The target was a bacterial N-acetyltransferase domain-containing protein.

Target sequence: MKLRAANLNDLESLNDLMFQLHDEHHLQSPQYFKTADEIEQEKSIARYLDNPECLVFVATIDDQIIGFITGHFCELISTVSKPVQMGSIDELYVVVDYRNKGVAERLCQRIEQTFTDYGVTEMFVEVWDVNRSANCLYQKLGFVSHINWLRKPIGDK

Starting minibinder sequence: MKYRLTIQVFKEGEDKPVSTYSFVREEPDDEEGTPVLLVVSGDNGQHEVEIKLPKLGESREVTVDLPSSNGPLPIRIRVELEEVN

Co-folded model of the target and the binder:
Amino acid sequence: MKLRAANLNDLESLNDLMFQLHDEHHLQSPQYFKTADEIEQEKSIARYLDNPECLVFVATIDDQIIGFITGHFCELISTVSKPVQMGSIDELYVVVDYRNKGVAERLCQRIEQTFTDYGVTEMFVEVWDVNRSANCLYQKLGFVSHINWLRKPIGDK
Amino acid sequence: MKYRLTIQVFKEGEDKPVSTYSFVREEPDDEEGTPVLLVVSGDNGQHEVEIKLPKLGESREVTVDLPSSNGPLPIRIRVELEEVN
Repeated sequence: MKLRAANLNDLESLNDLMFQLHDEHHLQSPQYFKTADEIEQEKSIARYLDNPECLVFVATIDDQIIGFITGHFCELISTVSKPVQMGSIDELYVVVDYRNKGVAERLCQRIEQTFTDYGVTEMFVEVWDVNRSANCLYQKLGFVSHINWLRKPIGDK
Repeated sequence: MKYRLTIQVFKEGEDKPVSTYSFVREEPDDEEGTPVLLVVSGDNGQHEVEIKLPKLGESREVTVDLPSSNGPLPIRIRVELEEVN
């Protein structure tokens, strides 16, 4: 298995995997996630590749992409806290046949290495509470809760 | 001790950087020659580029040829390391 930065020859494969990622989320929780078609209209991996603040790494076996991670450099700004310059993990996906084999962990480590090499000292990731496998992965990697976004259904019923 | 690492990427012949990264770190034992692996965007995707840290208070600049649809695309990368008071 090889890890490397993505290039334009990867674009078709990455678009397919991005579609699968968003389709999977929608099928699991349609009340919360847009369809993959809706997201594809708003979001493009090609724009990610062109943006110098964005990072895209792929994991490959026999030149076939089996997983990817995206992230970006950013600054967390709040009215009540000091600004934090950080690295954000945005998307992480591993094809079903290669899950639970350390691929996601290695992808996270690869993007962390780049953030560290640039001098970033904090990483963030937003994880939907229902995504237990991702929550377990990030806890194992040393992430801790930073802000909890809580919801409560309300109404007459 | 705190140190500021500044990374700037320039197109060939241009004095204005196309990207600038500037972060403060608390790793006082980074030595000259420590390799850092950067990711630089070209016209055909992202490329991994290794550059070695300069001495504290100095800068290091390299020219790297990125693969491109029109042959090699030279870029300049400047790395500066300075103490923050």

All structures and changes in binding described here were computed predictions, and none was measured.

The first trial, Gln46Val in the binder's fourth strand, was expected to give a far weaker binder than the starting design. Gln46 had rested against target Leu49 and Leu55, made a main-chain hydrogen bond with target Ala6, and used its side chain to hydrogen bond to the backbone of target Cys54 and Val56. The valine variant could not be placed on the target with confidence. A short, branched hydrocarbon has neither glutamine's reach nor its amide, which probably explained the loss. The starting design remained the incumbent, meaning the best design so far.

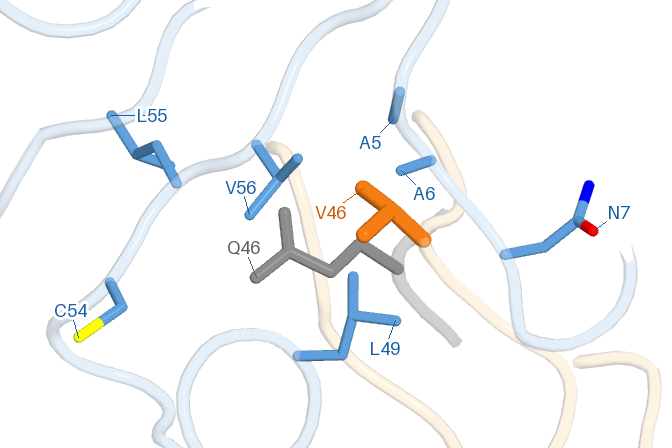
Gln46Val laid onto the earlier pose, with the old side chain gray, the new one orange, and target residues including Leu49, Cys54, Leu55 and Val56 blue. In every panel, a dashed line is a polar contact in that particular model; only those that persist from model to model count as bonds in the text.

Val24Gln, in the second strand, left predicted binding about the same. Val24 had only grazed target Gly119 and Thr121, and the glutamine found no lasting partner. There seemed to be little to lose at this peripheral position, and the replacement was not kept.

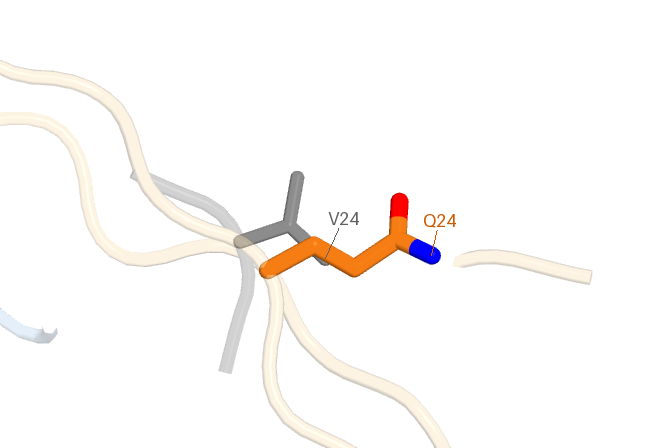
Val24Gln, with no target residue close enough to be drawn.

With Leu38Val in the third strand, the design was expected to be a much weaker binder. Leu38 had leaned on target Tyr118, and no reliable bound arrangement emerged after the replacement. Valine is also hydrophobic, but it is a carbon shorter and branches closer to the backbone, so it may have fallen short of the tyrosine ring.

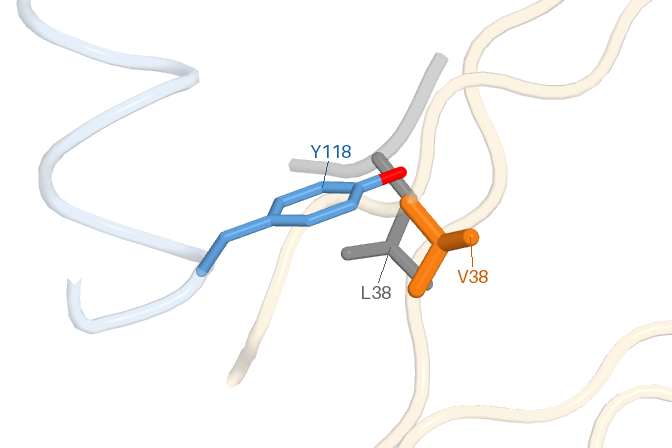
Leu38Val beside target Tyr118.

Next came Glu48Met in the fourth strand, also expected to make a far weaker binder. Glu48 had formed a salt bridge with target Arg110, while lying against target Ala5 and hydrogen bonding to its backbone. The variant's position on the target was uncertain. Methionine has comparable length but no charge and little capacity for hydrogen bonding, which suggested that this site depended on the carboxylate.

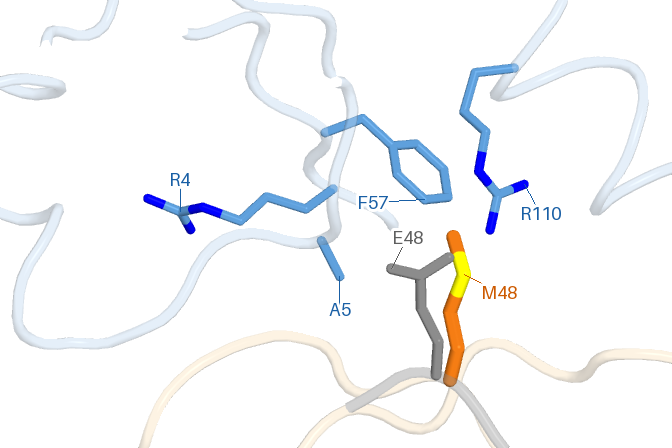
Glu48Met laid onto the earlier pose, near target Arg4, Ala5, Phe57 and Arg110.

The Tyr21Met variant, altered in the second strand, was expected to bind about as well as the incumbent. Tyr21 had contacted target Phe73 and Tyr118 and hydrogen bonded to the backbone of target Pro52. Methionine lost that bond, kept the aromatic neighbours and touched target Glu53. Elsewhere, binder Phe23 gained contact with target Tyr118, and binder Val24 gained a backbone hydrogen bond to target Gln85. Either these gains offset the loss or the original bond mattered little. Tyrosine stayed.

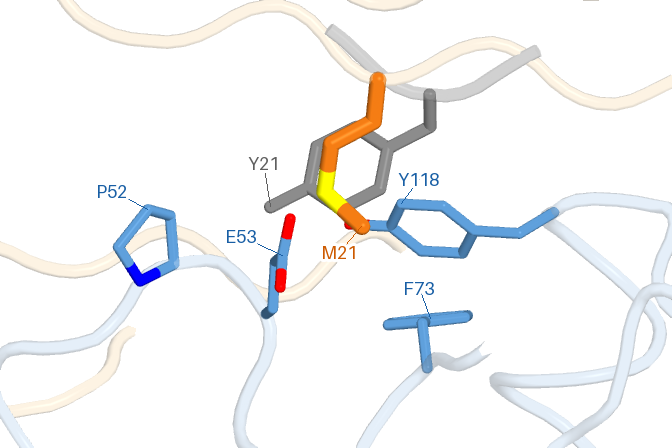
Tyr21Met among target Pro52, Glu53, Phe73 and Tyr118.

Val36Ile, in the third strand, was expected to produce a stronger binder. Both valine and isoleucine sat against target Asp117, so no new partner accounted for the gain. Isoleucine retains the beta branching that suits a strand and adds a carbon, which may have let it cover the same spot more snugly. This variant became the incumbent, and Ile36 was carried forward.

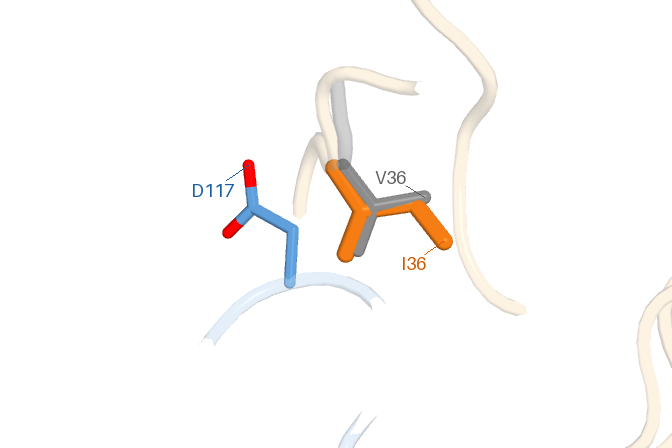
Val36Ile next to target Asp117.

On that background, Tyr21Phe made no appreciable difference to expected binding. Removing the hydroxyl removed the hydrogen bond to target Pro52, while the ring still met target Phe73 and Tyr118 and now also touched Glu53. Together with the methionine result, this suggested that hydrophobic contact mattered more here than the hydrogen bond. The incumbent kept Tyr21.

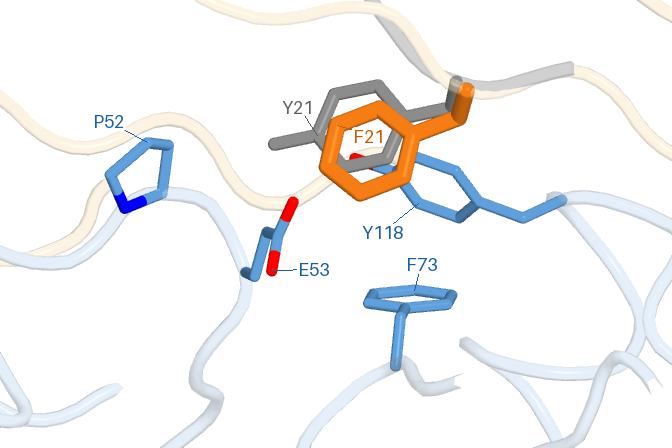
Tyr21Phe with target Pro52, Glu53, Phe73 and Tyr118.

The trial of Val39Trp, in the third strand, gave what was expected to be a much weaker binder. Val39 had nestled against target Leu55 and Phe57, with its backbone hydrogen bonded to target Tyr118. No dependable complex was predicted with tryptophan. Its large indole was probably too bulky for a space that suited valine, and could have pushed the strand away from the target.

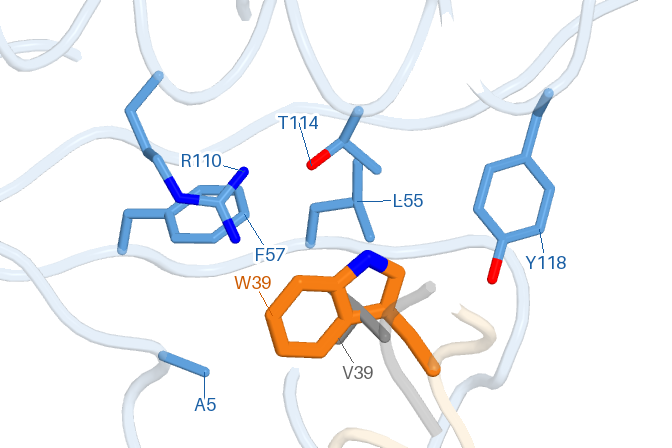
Val39Trp amid target residues including Leu55, Phe57, Thr114 and Tyr118.

Gln46Leu was expected to yield a weaker binder than the incumbent. Leucine preserved the main-chain bond with target Ala6 and the contacts with target Leu49 and Leu55, and it also lay against Val56. However, it could not reproduce glutamine's hydrogen bonds to the backbone of target Cys54 and Val56. Hydrophobic contact apparently did not repay that loss, although leucine's longer reach may explain why its setback was smaller than valine's.

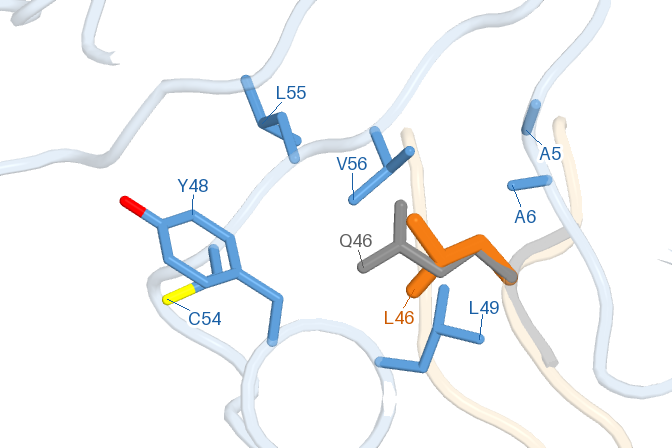
Gln46Leu with target residues including Ala6, Leu49, Cys54, Leu55 and Val56.

Glu27Lys reversed a charge in a binder loop, and the result was expected to be neither a stronger nor a weaker binder. Neither side chain had a persistent contact with the target, so the charge presumably lay too far from the interface to matter. The incumbent was unchanged.

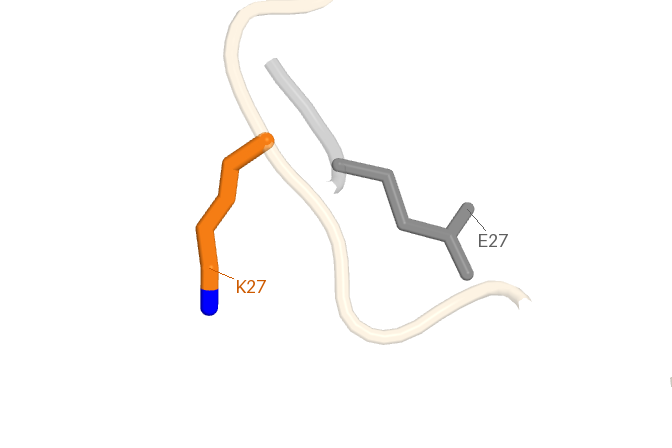
Glu27Lys, with no target residue within drawing distance.

For Val39Lys, the expectation was a far weaker binder. Where valine had fitted against target Leu55 and Phe57, the lysine variant had no trustworthy placement. Burying a charged amine among hydrophobic side chains is costly, and nearby target Arg110 might have added repulsion. Taken with tryptophan, lysine pointed to a need for something both compact and nonpolar at this position.

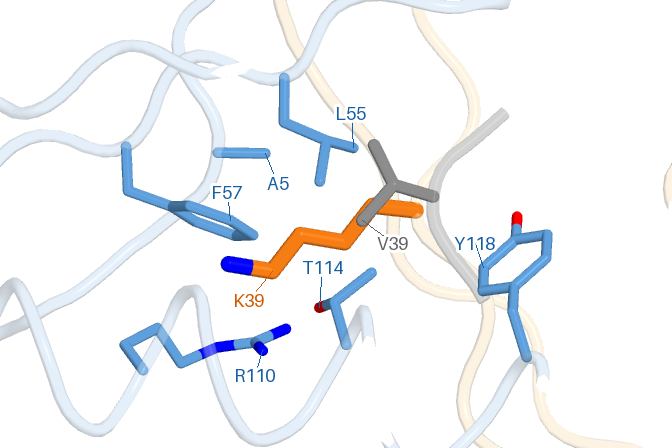
Val39Lys laid onto the earlier pose, near target residues including Leu55, Phe57, Arg110 and Tyr118.

Val24His was expected to make the design a weaker binder. Like valine, histidine only brushed target Gly119 and Thr121, so the contacts did not explain the decline. Since glutamine had been tolerated here, polarity alone was an unlikely cause.

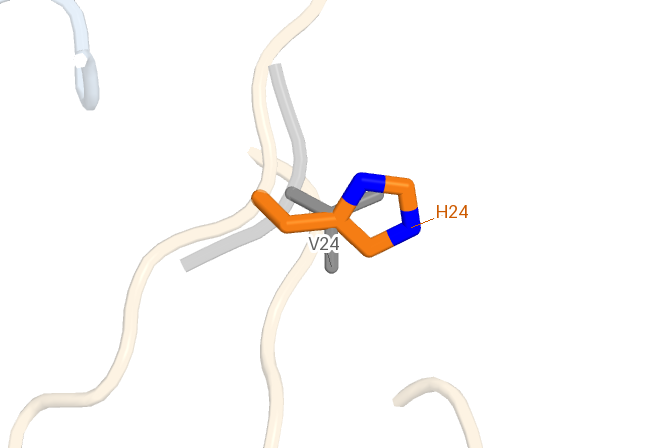
Val24His, with no target residue near enough to appear.

After Ser22Ala, in the second strand, expected binding was essentially unchanged. Serine and alanine each made only glancing contact with target Gln85. The hydroxyl appeared to contribute little to the interface, and its removal was not carried forward.

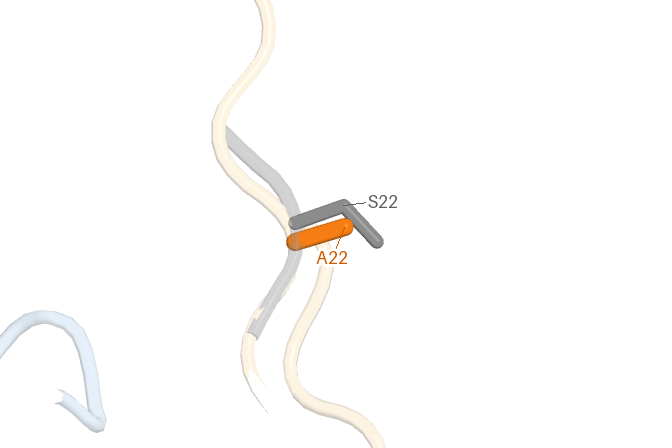
Ser22Ala, with no target residue close enough to show.

The Gln46Met variant was expected to be a weaker binder. Methionine held on to the main-chain bond with target Ala6 and lay against target Leu49, Cys54, Leu55 and Val56, but the side-chain hydrogen bonds were gone again. Because methionine resembles glutamine in length and flexibility, this was the clearest sign that the amide itself mattered. Covering backbone polar groups without offering them a partner usually carries a penalty.

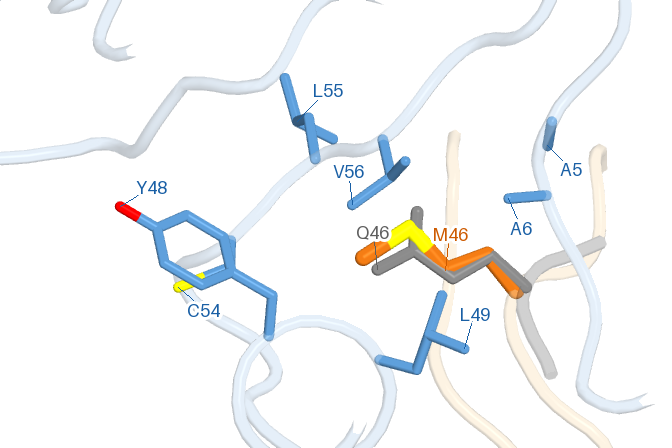
Gln46Met surrounded by target residues including Ala6, Leu49, Cys54, Leu55 and Val56.

Asn44His, in the loop between the third and fourth strands, left the design level with the incumbent in predicted binding. Both residues hydrogen bonded through their own backbone to the backbone of target Leu8. Such a bond does not directly involve the side chain, which probably explained the tolerance. Asn44 was retained.

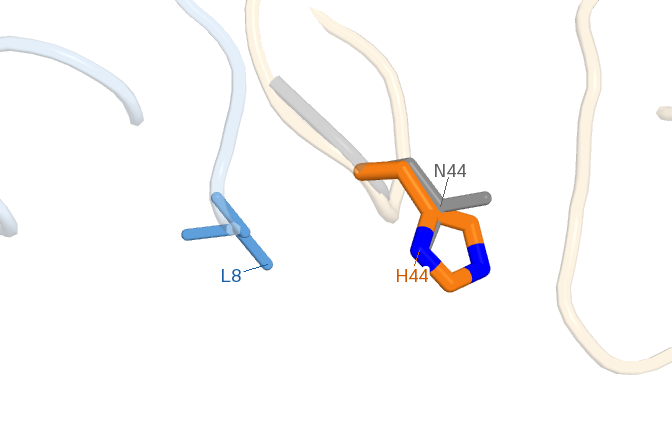
Asn44His alongside target Leu8.

With Tyr21Ile, a weaker binder was expected. Isoleucine still touched target Phe73 and Tyr118 but lost the hydrogen bond to Pro52. That loss alone was an unlikely explanation, since methionine and phenylalanine had done without the bond. Both of those had reached target Glu53, whereas isoleucine did not, so its shorter, beta-branched shape may have filled the site less well.

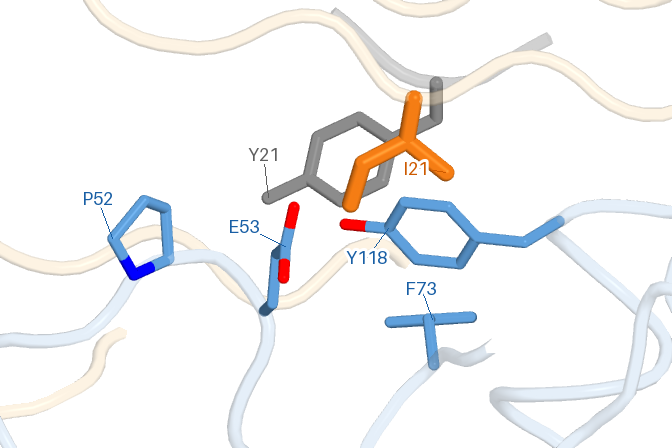
Tyr21Ile near target Pro52, Glu53, Phe73 and Tyr118.

Leu5Lys, in the first strand, was expected to give a far stronger binder. Leu5 had rested on target Tyr118. Lysine maintained that contact and added a hydrogen bond to the backbone of target Asp117. Its hydrocarbon stem probably stood in for leucine, while its amine reached a carbonyl near the C-terminal end of a target helix, where positive charge is generally welcome. This variant became the incumbent.

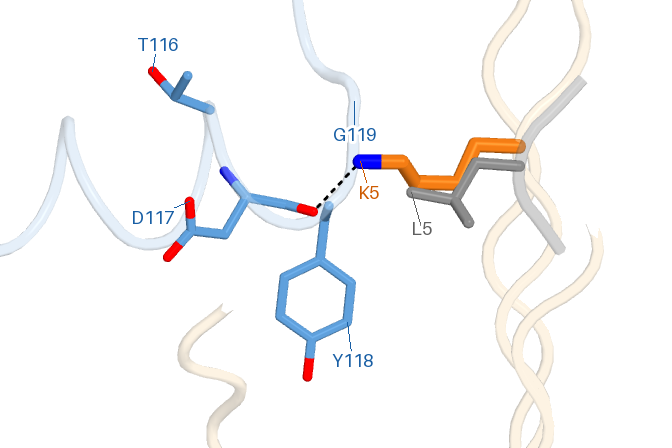
Leu5Lys with target Thr116, Asp117, Tyr118 and Gly119.

The best design overall combined Val36Ile and Leu5Lys. It had a confidently modelled interface and was expected to be a far stronger binder than the starting design.

Final sequence: MKYRKTIQVFKEGEDKPVSTYSFVREEPDDEEGTPILLVVSGDNGQHEVEIKLPKLGESREVTVDLPSSNGPLPIRIRVELEEVN

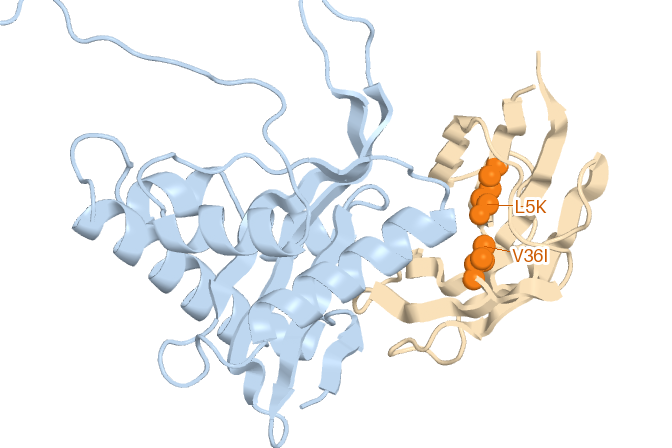
The whole final complex, with the target pale blue, the binder pale orange, and the side chains from Leu5Lys and Val36Ile as orange spheres.

The predictions favored a binder that surrounded target Tyr118 with hydrophobic surface and supplied polar partners to the target's exposed backbone. Binder Lys5, Ile7, Tyr21 and Leu38 all gathered around that tyrosine. Position 5 did best with a long side chain ending in a hydrogen bond donor, and position 38 preferred leucine's reach. Position 21 accepted an aromatic ring or a flexible methionine, while position 36 favored isoleucine over valine against target Asp117. Across the rest of the interface, the preferred binder residues were a compact, nonpolar Val39 against target Leu55 and Phe57, Gln46 with its amide bonded to the backbone of target Cys54 and Val56, and an acidic Glu48 opposite target Arg110.

The replacements to avoid, according to the predictions, were bulk or positive charge at binder position 39, hydrophobic substitutes for Gln46 or Glu48, shorter beta-branched residues at 21 or 38, and histidine at 24. The replacements tried at binder positions 22, 27 and 44, where side chains had little to do with the target, offered no expected gain.